# Side-chain changes in a nanobody designed against a bacterial CoA-binding protein

The starting design is a 118-residue nanobody (VHH) that the model cannot place on its target with confidence. That target is a bacterial CoA-binding domain-containing protein, possibly a single domain of it. All structures and binding outcomes here come from computation, not experiment.

Target sequence: METVAVVGASPLKDRYSNKAINMLNEYGHTPVPIAFKHKTIEGETVYQGLSDIPHPIDTVTMYVGVPRQEKIIKDILALKPKRVIFNPNTENPAVYDRLRSAGIQVQEACTLVLLKTNQY

Starting nanobody: QVKLEESGGGLVQAGGSLRLSCAASGRTDSINKMGWFRQTPGKERELVAAIIWKVGRTHYADSVKGRFTISRDNAKSTVYLQMNSLKPEDTAVYYCAARYRGRYGDYWGPGTQVTVSS

Backbone model:
């Protein structure tokens, strides 16, 4: 059971990041949505940035594209989670060596598929 | 906030069974997860079993799989831990815990002692 930051969280139920929040809860994890707007998403407290989270994070799951990742990667390096999951359309190979050198596991995968197939 | 009350602990011989109950009262409408932890002296609390309130999905520690079963009664806001084939190493204080959606951290009951004699 992990605490999981969901970067690019959305209140819209058809978005993959919204489905991830619900599925993480269903599988016994604790999702922590990161979004610029909104105070709550799916009943979870929303933080504007990873640096605003007042507790440890085990996994960061990425739902924003490369152009929006620059600050997020810096914050991840400071946060030092165990793992970062890059969901489809968020892959950023240019940063993977930096993350791995900091001791952070990097995984390209769909978070929903990992959960559904018991590979999370 | 929520009040958690455990019952069903006690002394039992190895190979025996016990059923723990945890009744939740007060503000229960946004509880997301409930479960059981245990602690022996000198060790950290460890998860034993958990149930996701709305969907009923369960999780177990490897040390109890196949012997313990967590279940719930939605009408009574109560979770149960059926403990079968008890071993001396199951001796611990068992704590009920609840987690509200949107909150970090758990709410805890006062705990109930389970003692398994050889």
């Amino acid at each position: 059971m992990e605490t999981v930051a969901v970067v690019g969280a959305s209140p819209l139920k058809d978005r993959y990041s919204n489905k991830a929040i619900n599925m993480l809860n269903e599988y016994g994890h604790t999702p922590v949505p990161i979004a610029f707007k909104h105070k709550t998403i799916e009943g979870e407290t929303v933080y504007q940035g990873l640096s605003d989270i007042p507790h440890p994070i085990d996994t960061v799951t990425m739902y924003v594209g490369v152009p929006r990742q620059e600050k997020i990667i810096k914050d991840i390096l400071a946060l030092k989670p165990k793992r970062v999951i890059f969901n489809p359309n968020t892959e950023n190979p240019a940063v993977y060596d930096r993350l791995r050198s900091a001791g952070i596991q990097v995984q390209e995968a769909c978070t929903l598929v990992l959960l559904k197939t018991n590979q999370y | 906030q929520v009040k958690l009350e455990e019952s069903g602990g006690g002394l039992v011989q190895a190979g025996g069974s016990l059923r723990l109950s945890c009744a939740a009262s007060g503000r229960t409408d946004s509880i997301n997860k409930m479960g059981w932890f245990r602690q022996t002296p000198g060790k950290e609390r460890e998860l034993v079993a958990a149930i996701i309130w709305k969907v009923g999905r369960t999780h177990y520690a490897d040390s109890v799989k196949g012997r313990f079963t967590i279940s719930r009664d939605n009408a009574k806001s109560t979770v149960y831990l059926q403990m079968n084939s008890l071993k001396p190493e199951d001796t611990a204080v068992y704590y009920c815990a609840a987690r509200y959606r949107g909150r970090y951290g758990d709410y805890w009951g006062p705990g109930t002692q389970v003692t398994v004699s050889s």

Residues are numbered sequentially along each chain, without an antibody numbering scheme. Each mutant is built from, and compared with, the parent sequence, meaning the best design so far. Changes are always in the nanobody.

## 1. I52Y and G105P

Combining I52Y in CDR2 with G105P in CDR3 gives a mutant that comes out behind in the prediction. One change adds an aromatic ring and the other restricts a flexible backbone, but neither design docks convincingly, so contacts offer no explanation. Both changes are dropped.

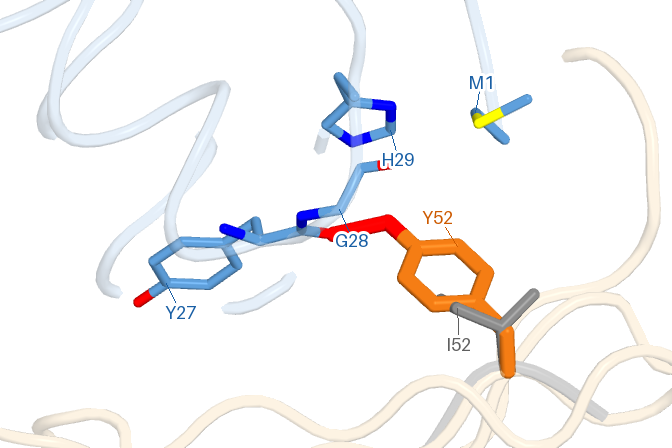
I52Y near target M1 and Y27–H29, with the old side chain gray, the new one orange and target residues blue. Throughout, dashed lines are the polar contacts of just the one model drawn; some don't hold up in repeat predictions, and the text doesn't count them.

## 2. H59Y and G102R

With H59Y in CDR2 and G102R in CDR3, the nanobody is predicted to bind worse. Both side chains grow, and position 102 gains a positive charge. The placement remains uncertain, and the parent sequence stands.

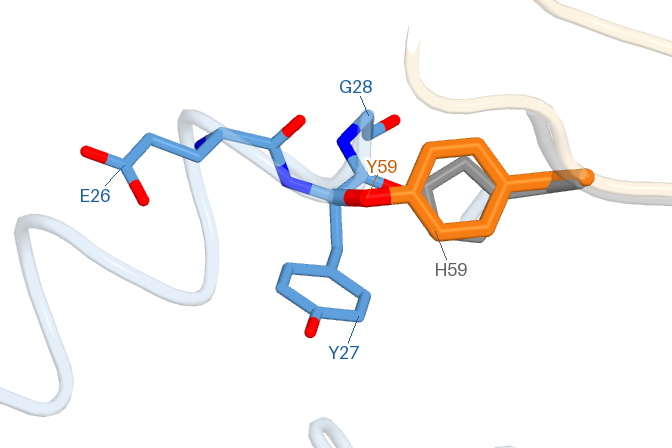
H59Y beside target E26, Y27 and G28.

## 3. R101I and Y104S

The CDR3 pair R101I and Y104S is less likely to bind, by the model. It removes a charge and an aromatic ring without yielding a reliable complex, and is not kept.

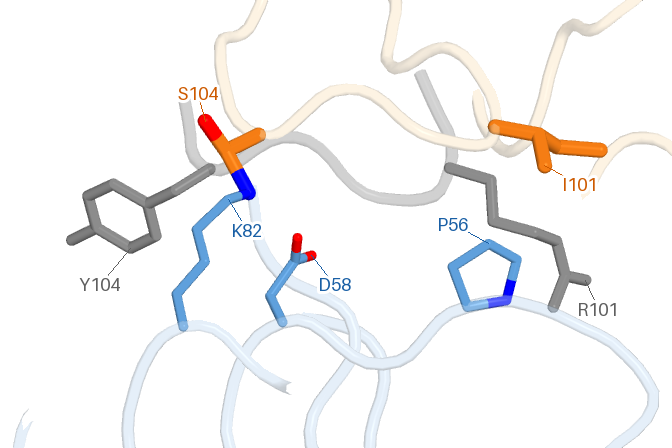
R101I and Y104S with target P56, D58 and K82.

## 4. R57H and R101F

R57H in CDR2 and R101F in CDR3 put this mutant behind in the prediction. Long, positive arginines give way to rings, but no dependable contacts show what that costs. Both arginines stay.

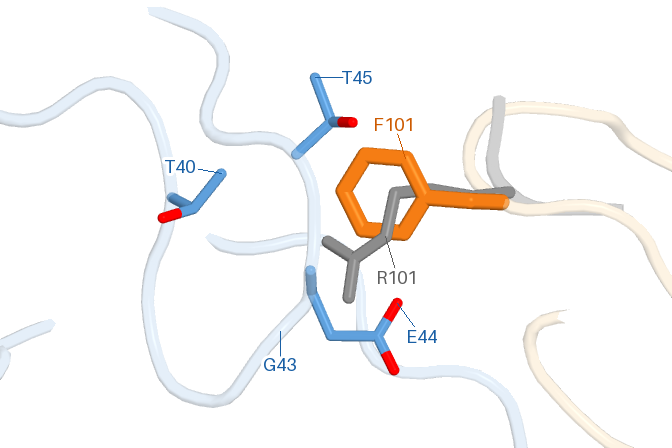
R101F near target T40 and G43–T45.

## 5. R99K and Y100D

Predicted binding is worse with R99K and Y100D, both in CDR3. Lysine preserves the charge with fewer hydrogen-bond donors, while aspartate replaces a ring with an acid. The binding site is still unresolved, and the pair is discarded.

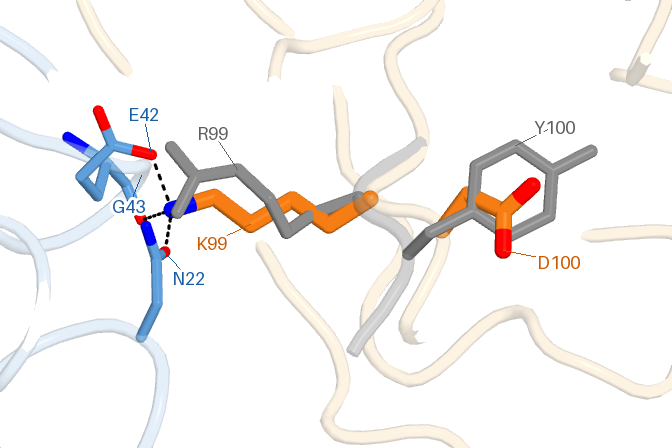
R99K and Y100D with target N22, E42 and G43.

## 6. I52M and H59A

A mutant carrying I52M and H59A in CDR2 is less likely to bind, by the model. Methionine is more flexible than isoleucine, and alanine removes the histidine ring. No credible pose emerges to explain the result, and neither change is retained.

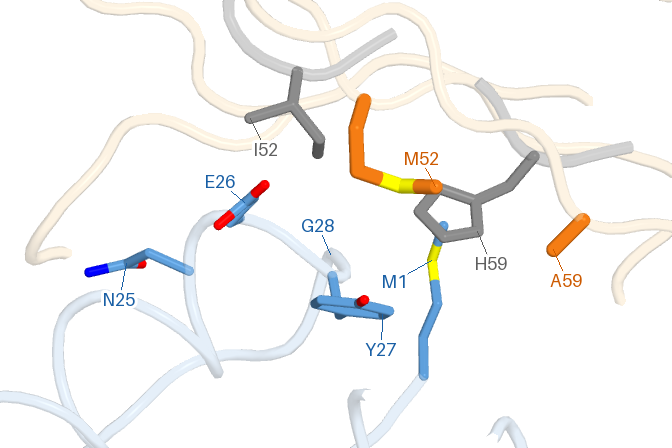
I52M and H59A beside target M1 and N25–G28.

## 7. G102L and Y104T

G102L with Y104T also comes out behind in the prediction. Bulk is added at one CDR3 position and removed at the other, with the docking still uncertain. The starting design remains the parent sequence.

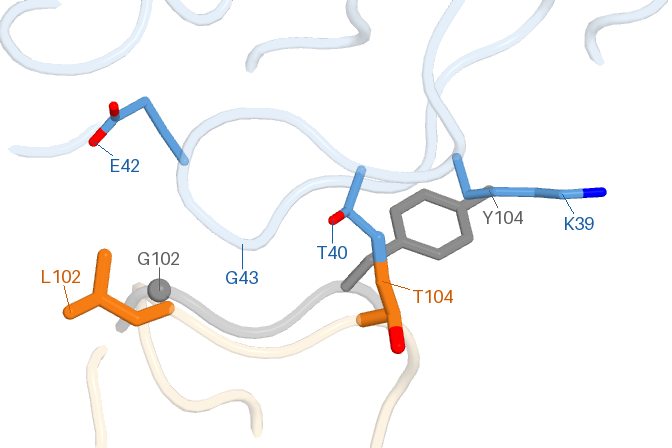
G102L and Y104T near target K39, T40, E42 and G43.

## 8. K33T and I52V

With K33T in CDR1 and I52V in CDR2, the nanobody is predicted to bind better. A confident pose now appears: T33 rests against target M1, and V52 against E26 in a target helix.

Both new side chains are short and β-branched. They may let the loops approach the target more closely, although their contributions cannot be separated. This mutant becomes the parent sequence.

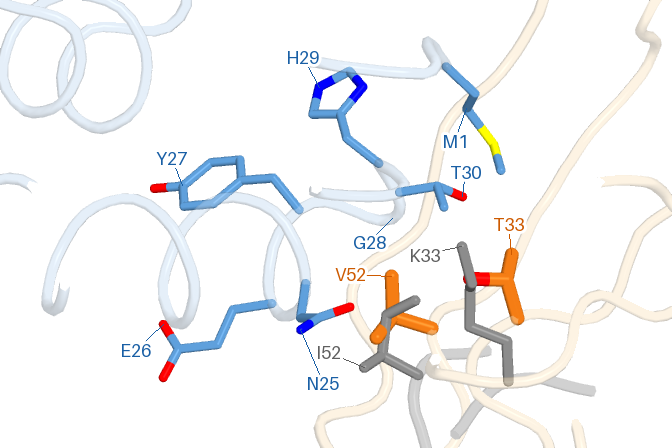
K33T and I52V facing target M1 and N25–T30.

## 9. N32S and Y104S

N32S in CDR1, together with Y104S in CDR3, falls far behind in the prediction. In the parent sequence, N32 hydrogen-bonds to the backbone of target N25, and Y104 lies against target T3, H55 and P56. The mutant has no reliable pose. Serine may be too short for the first role and too small for the second. Both changes are rejected.

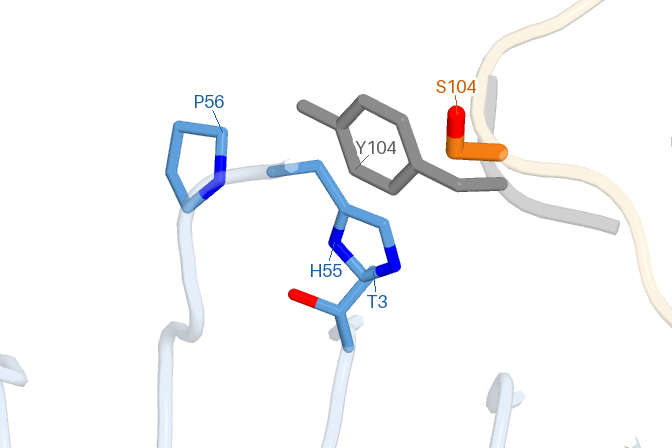
Y104S beside target T3, H55 and P56.

## 10. T33K and Y104F

Restoring lysine through T33K while introducing Y104F makes the nanobody far less likely to bind, by the model. The defined pose disappears, including T33 against target M1 and Y104 against target T3, H55 and P56.

Phenylalanine keeps the ring and lacks only the hydroxyl, which casts suspicion on the long, charged lysine. A role for that hydroxyl cannot be excluded, however. T33 and Y104 stay.

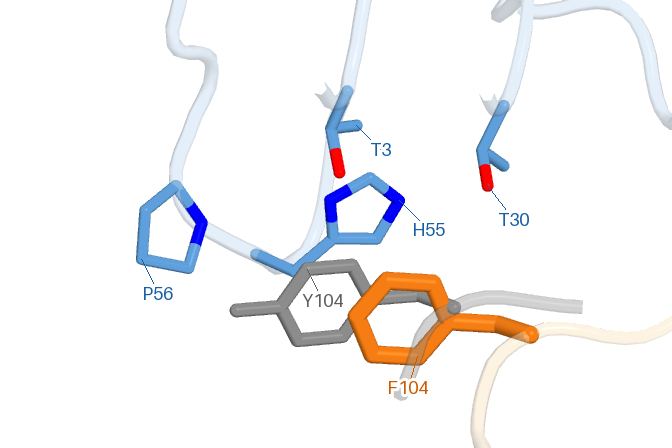
Y104F with target T3, T30, H55 and P56.

## 11. R99E and G102L

The CDR3 mutant with R99E and G102L is predicted to bind far worse. Beforehand, R99 hydrogen-bonds to target T30, and the G102 backbone to target E44. Afterward, the model cannot settle on a placement. Glutamate may be repelled by the acidic target loop holding E42 and E44, while leucine may obstruct the close approach that glycine allows. Neither is carried forward.

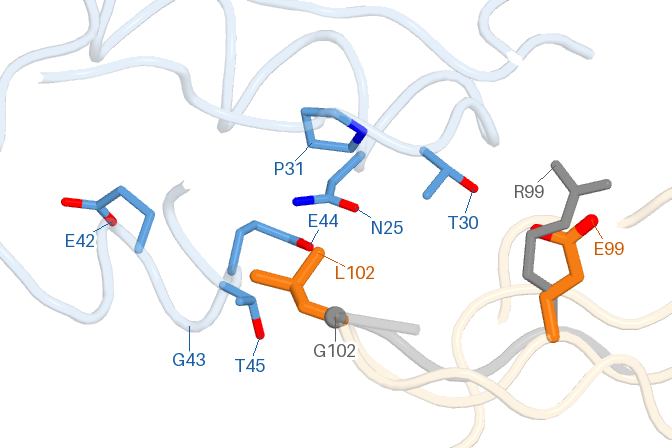
R99E and G102L near target N25, T30, P31 and E42–T45.

## 12. R103S and D106L

R103S and D106L, both in CDR3, come out far ahead in the prediction. Their own contacts explain little: R103 only grazes target T30, S103 grazes T30 and E44, and position 106 makes no persistent contact in either design.

Elsewhere, nanobody N32 settles against target N25, and R99 gains a hydrogen bond to N25 and packing against T30. Nanobody R101 loses its hydrogen bond to the target E42 backbone and its salt bridge with E44, while Y104 leaves target P56. Removing the two charges may allow CDR3 to seat differently. Both changes enter the parent sequence.

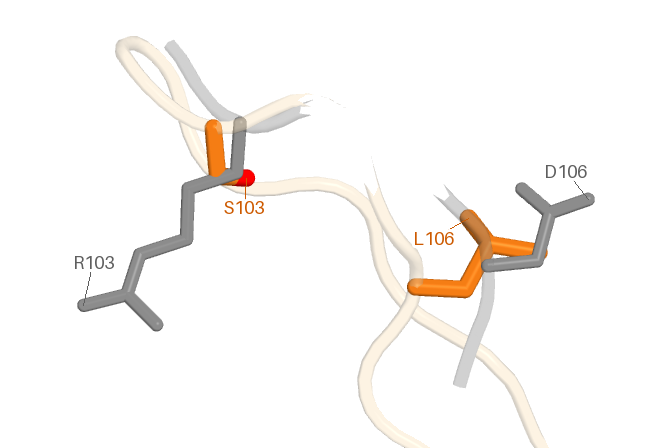
R103S and D106L, with no target residue close enough to draw.

## 13. T33R and Y104R

Introducing T33R in CDR1 and Y104R in CDR3 leaves the nanobody far less likely to bind, by the model. Where T33 only brushes target M1 and G28, R33 packs against both and hydrogen-bonds to T30 and the H29 backbone. R104 meets target P54 in place of T3 and H55, and nanobody R101 gains contacts with target N22, N25 and the E42 backbone.

Against these gains, nanobody N32 loses its packing on target N25, V55 leaves target E26, and R99 loses its hydrogen bond to target T30. The new arginines seem to displace a better arrangement, so added contacts need not mean improvement. The mutant is set aside.

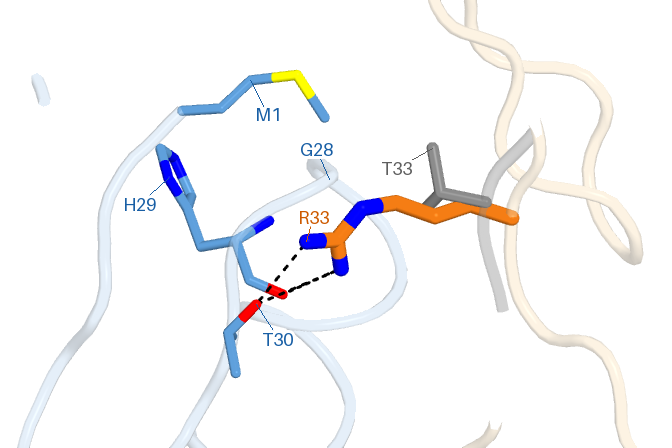
T33R beside target M1 and G28–T30.

## 14. W53L and Y100P

Predicted binding is better with W53L in CDR2 and Y100P in CDR3. Neither position touches the target consistently, before or after. However, nanobody H59 now packs against target M1, and R101 against target G43. The effect is probably indirect: proline may stiffen CDR3, or the smaller leucine may let CDR2 settle. The parent sequence takes both changes.

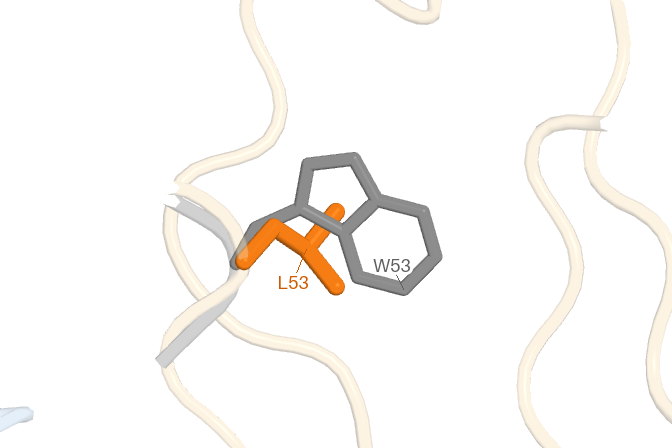
W53L, with no target residue near enough to show.

## 15. R99Q and R101W

The CDR3 changes R99Q and R101W drop this mutant far behind in the prediction. In the parent sequence, R99 hydrogen-bonds to target N25 and T30, packs on T30 and forms a salt bridge with E44. R101 lies along target N25, G43 and E44.

No trustworthy pose remains. Glutamine cannot form the salt bridge, and tryptophan may fit this polar, acidic surface poorly. The arginines are retained.

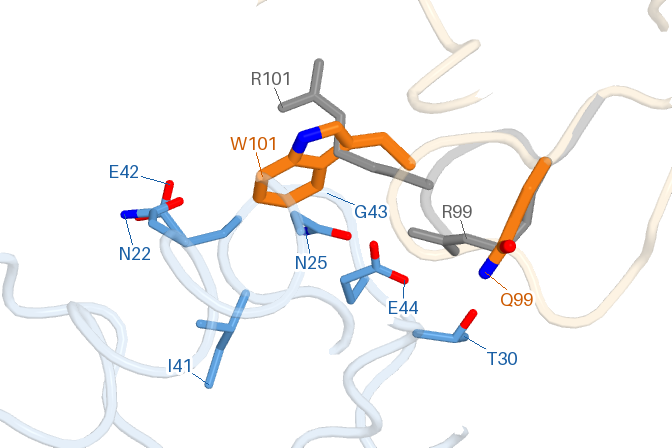
R99Q and R101W with target N22, N25, T30 and I41–E44.

## 16. R57W and G102E

With R57W in CDR2 and G102E in CDR3, the nanobody is predicted to bind far worse. R57 normally hydrogen-bonds to the target E26 backbone and leans on Y27, while the G102 backbone hydrogen-bonds to the G43 backbone and to E44 and T45 of the target.

The mutant's placement is uncertain. Tryptophan may lack the reach of arginine, and glutamate would bring bulk and like charge to the acidic loop. The parent sequence is unchanged.

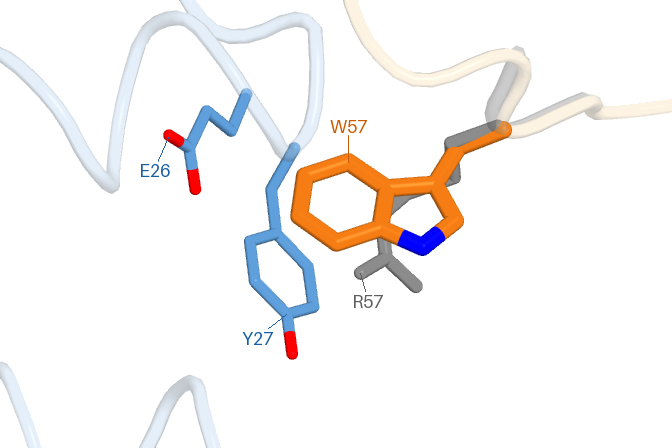
R57W next to target E26 and Y27.

## The resulting design

The best design is mutant 14, which carries K33T, I52V, W53L, Y100P, R103S and D106L. It is predicted to bind far better than the starting design, with a confidently modelled interface.

Final nanobody: QVKLEESGGGLVQAGGSLRLSCAASGRTDSINTMGWFRQTPGKERELVAAIVLKVGRTHYADSVKGRFTISRDNAKSTVYLQMNSLKPEDTAVYYCAARPRGSYGLYWGPGTQVTVSS

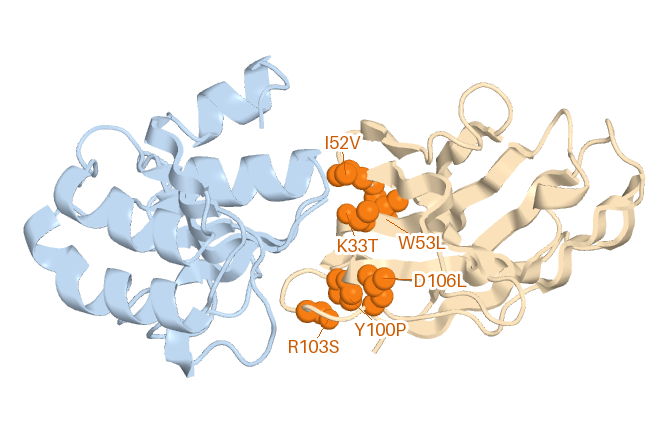
The final complex, with the target pale blue, the nanobody pale orange and side chains that differ from the start as orange spheres.

## What the predictions favor

At the target helix spanning N25–Y27 and at nearby M1, the predictions favor compact packing supported by hydrogen bonds to the target backbone. Nanobody N32 bonds to the N25 backbone, R57 to that of E26, and H59 to that of Y27. The small hydrophobic V52 and V55 rest on target E26, while A50 and H59 meet M1.

Around target T30 and the acidic E42–T45 loop, they favor arginine at nanobody 99 for hydrogen bonds and a salt bridge, another arginine at 101 for packing, and glycine at 102 for close backbone bonding. Y104 supplies an aromatic surface against target T3 and H55. Uncharged residues at 103 and 106, with L53 and P100, appear to help indirectly.

Because every change comes in a pair, these preferences are inferences. The predictions argue against long basic side chains at 33, bulk at 102, acids facing the acidic loop, and replacing R57, R99, R101 or Y104.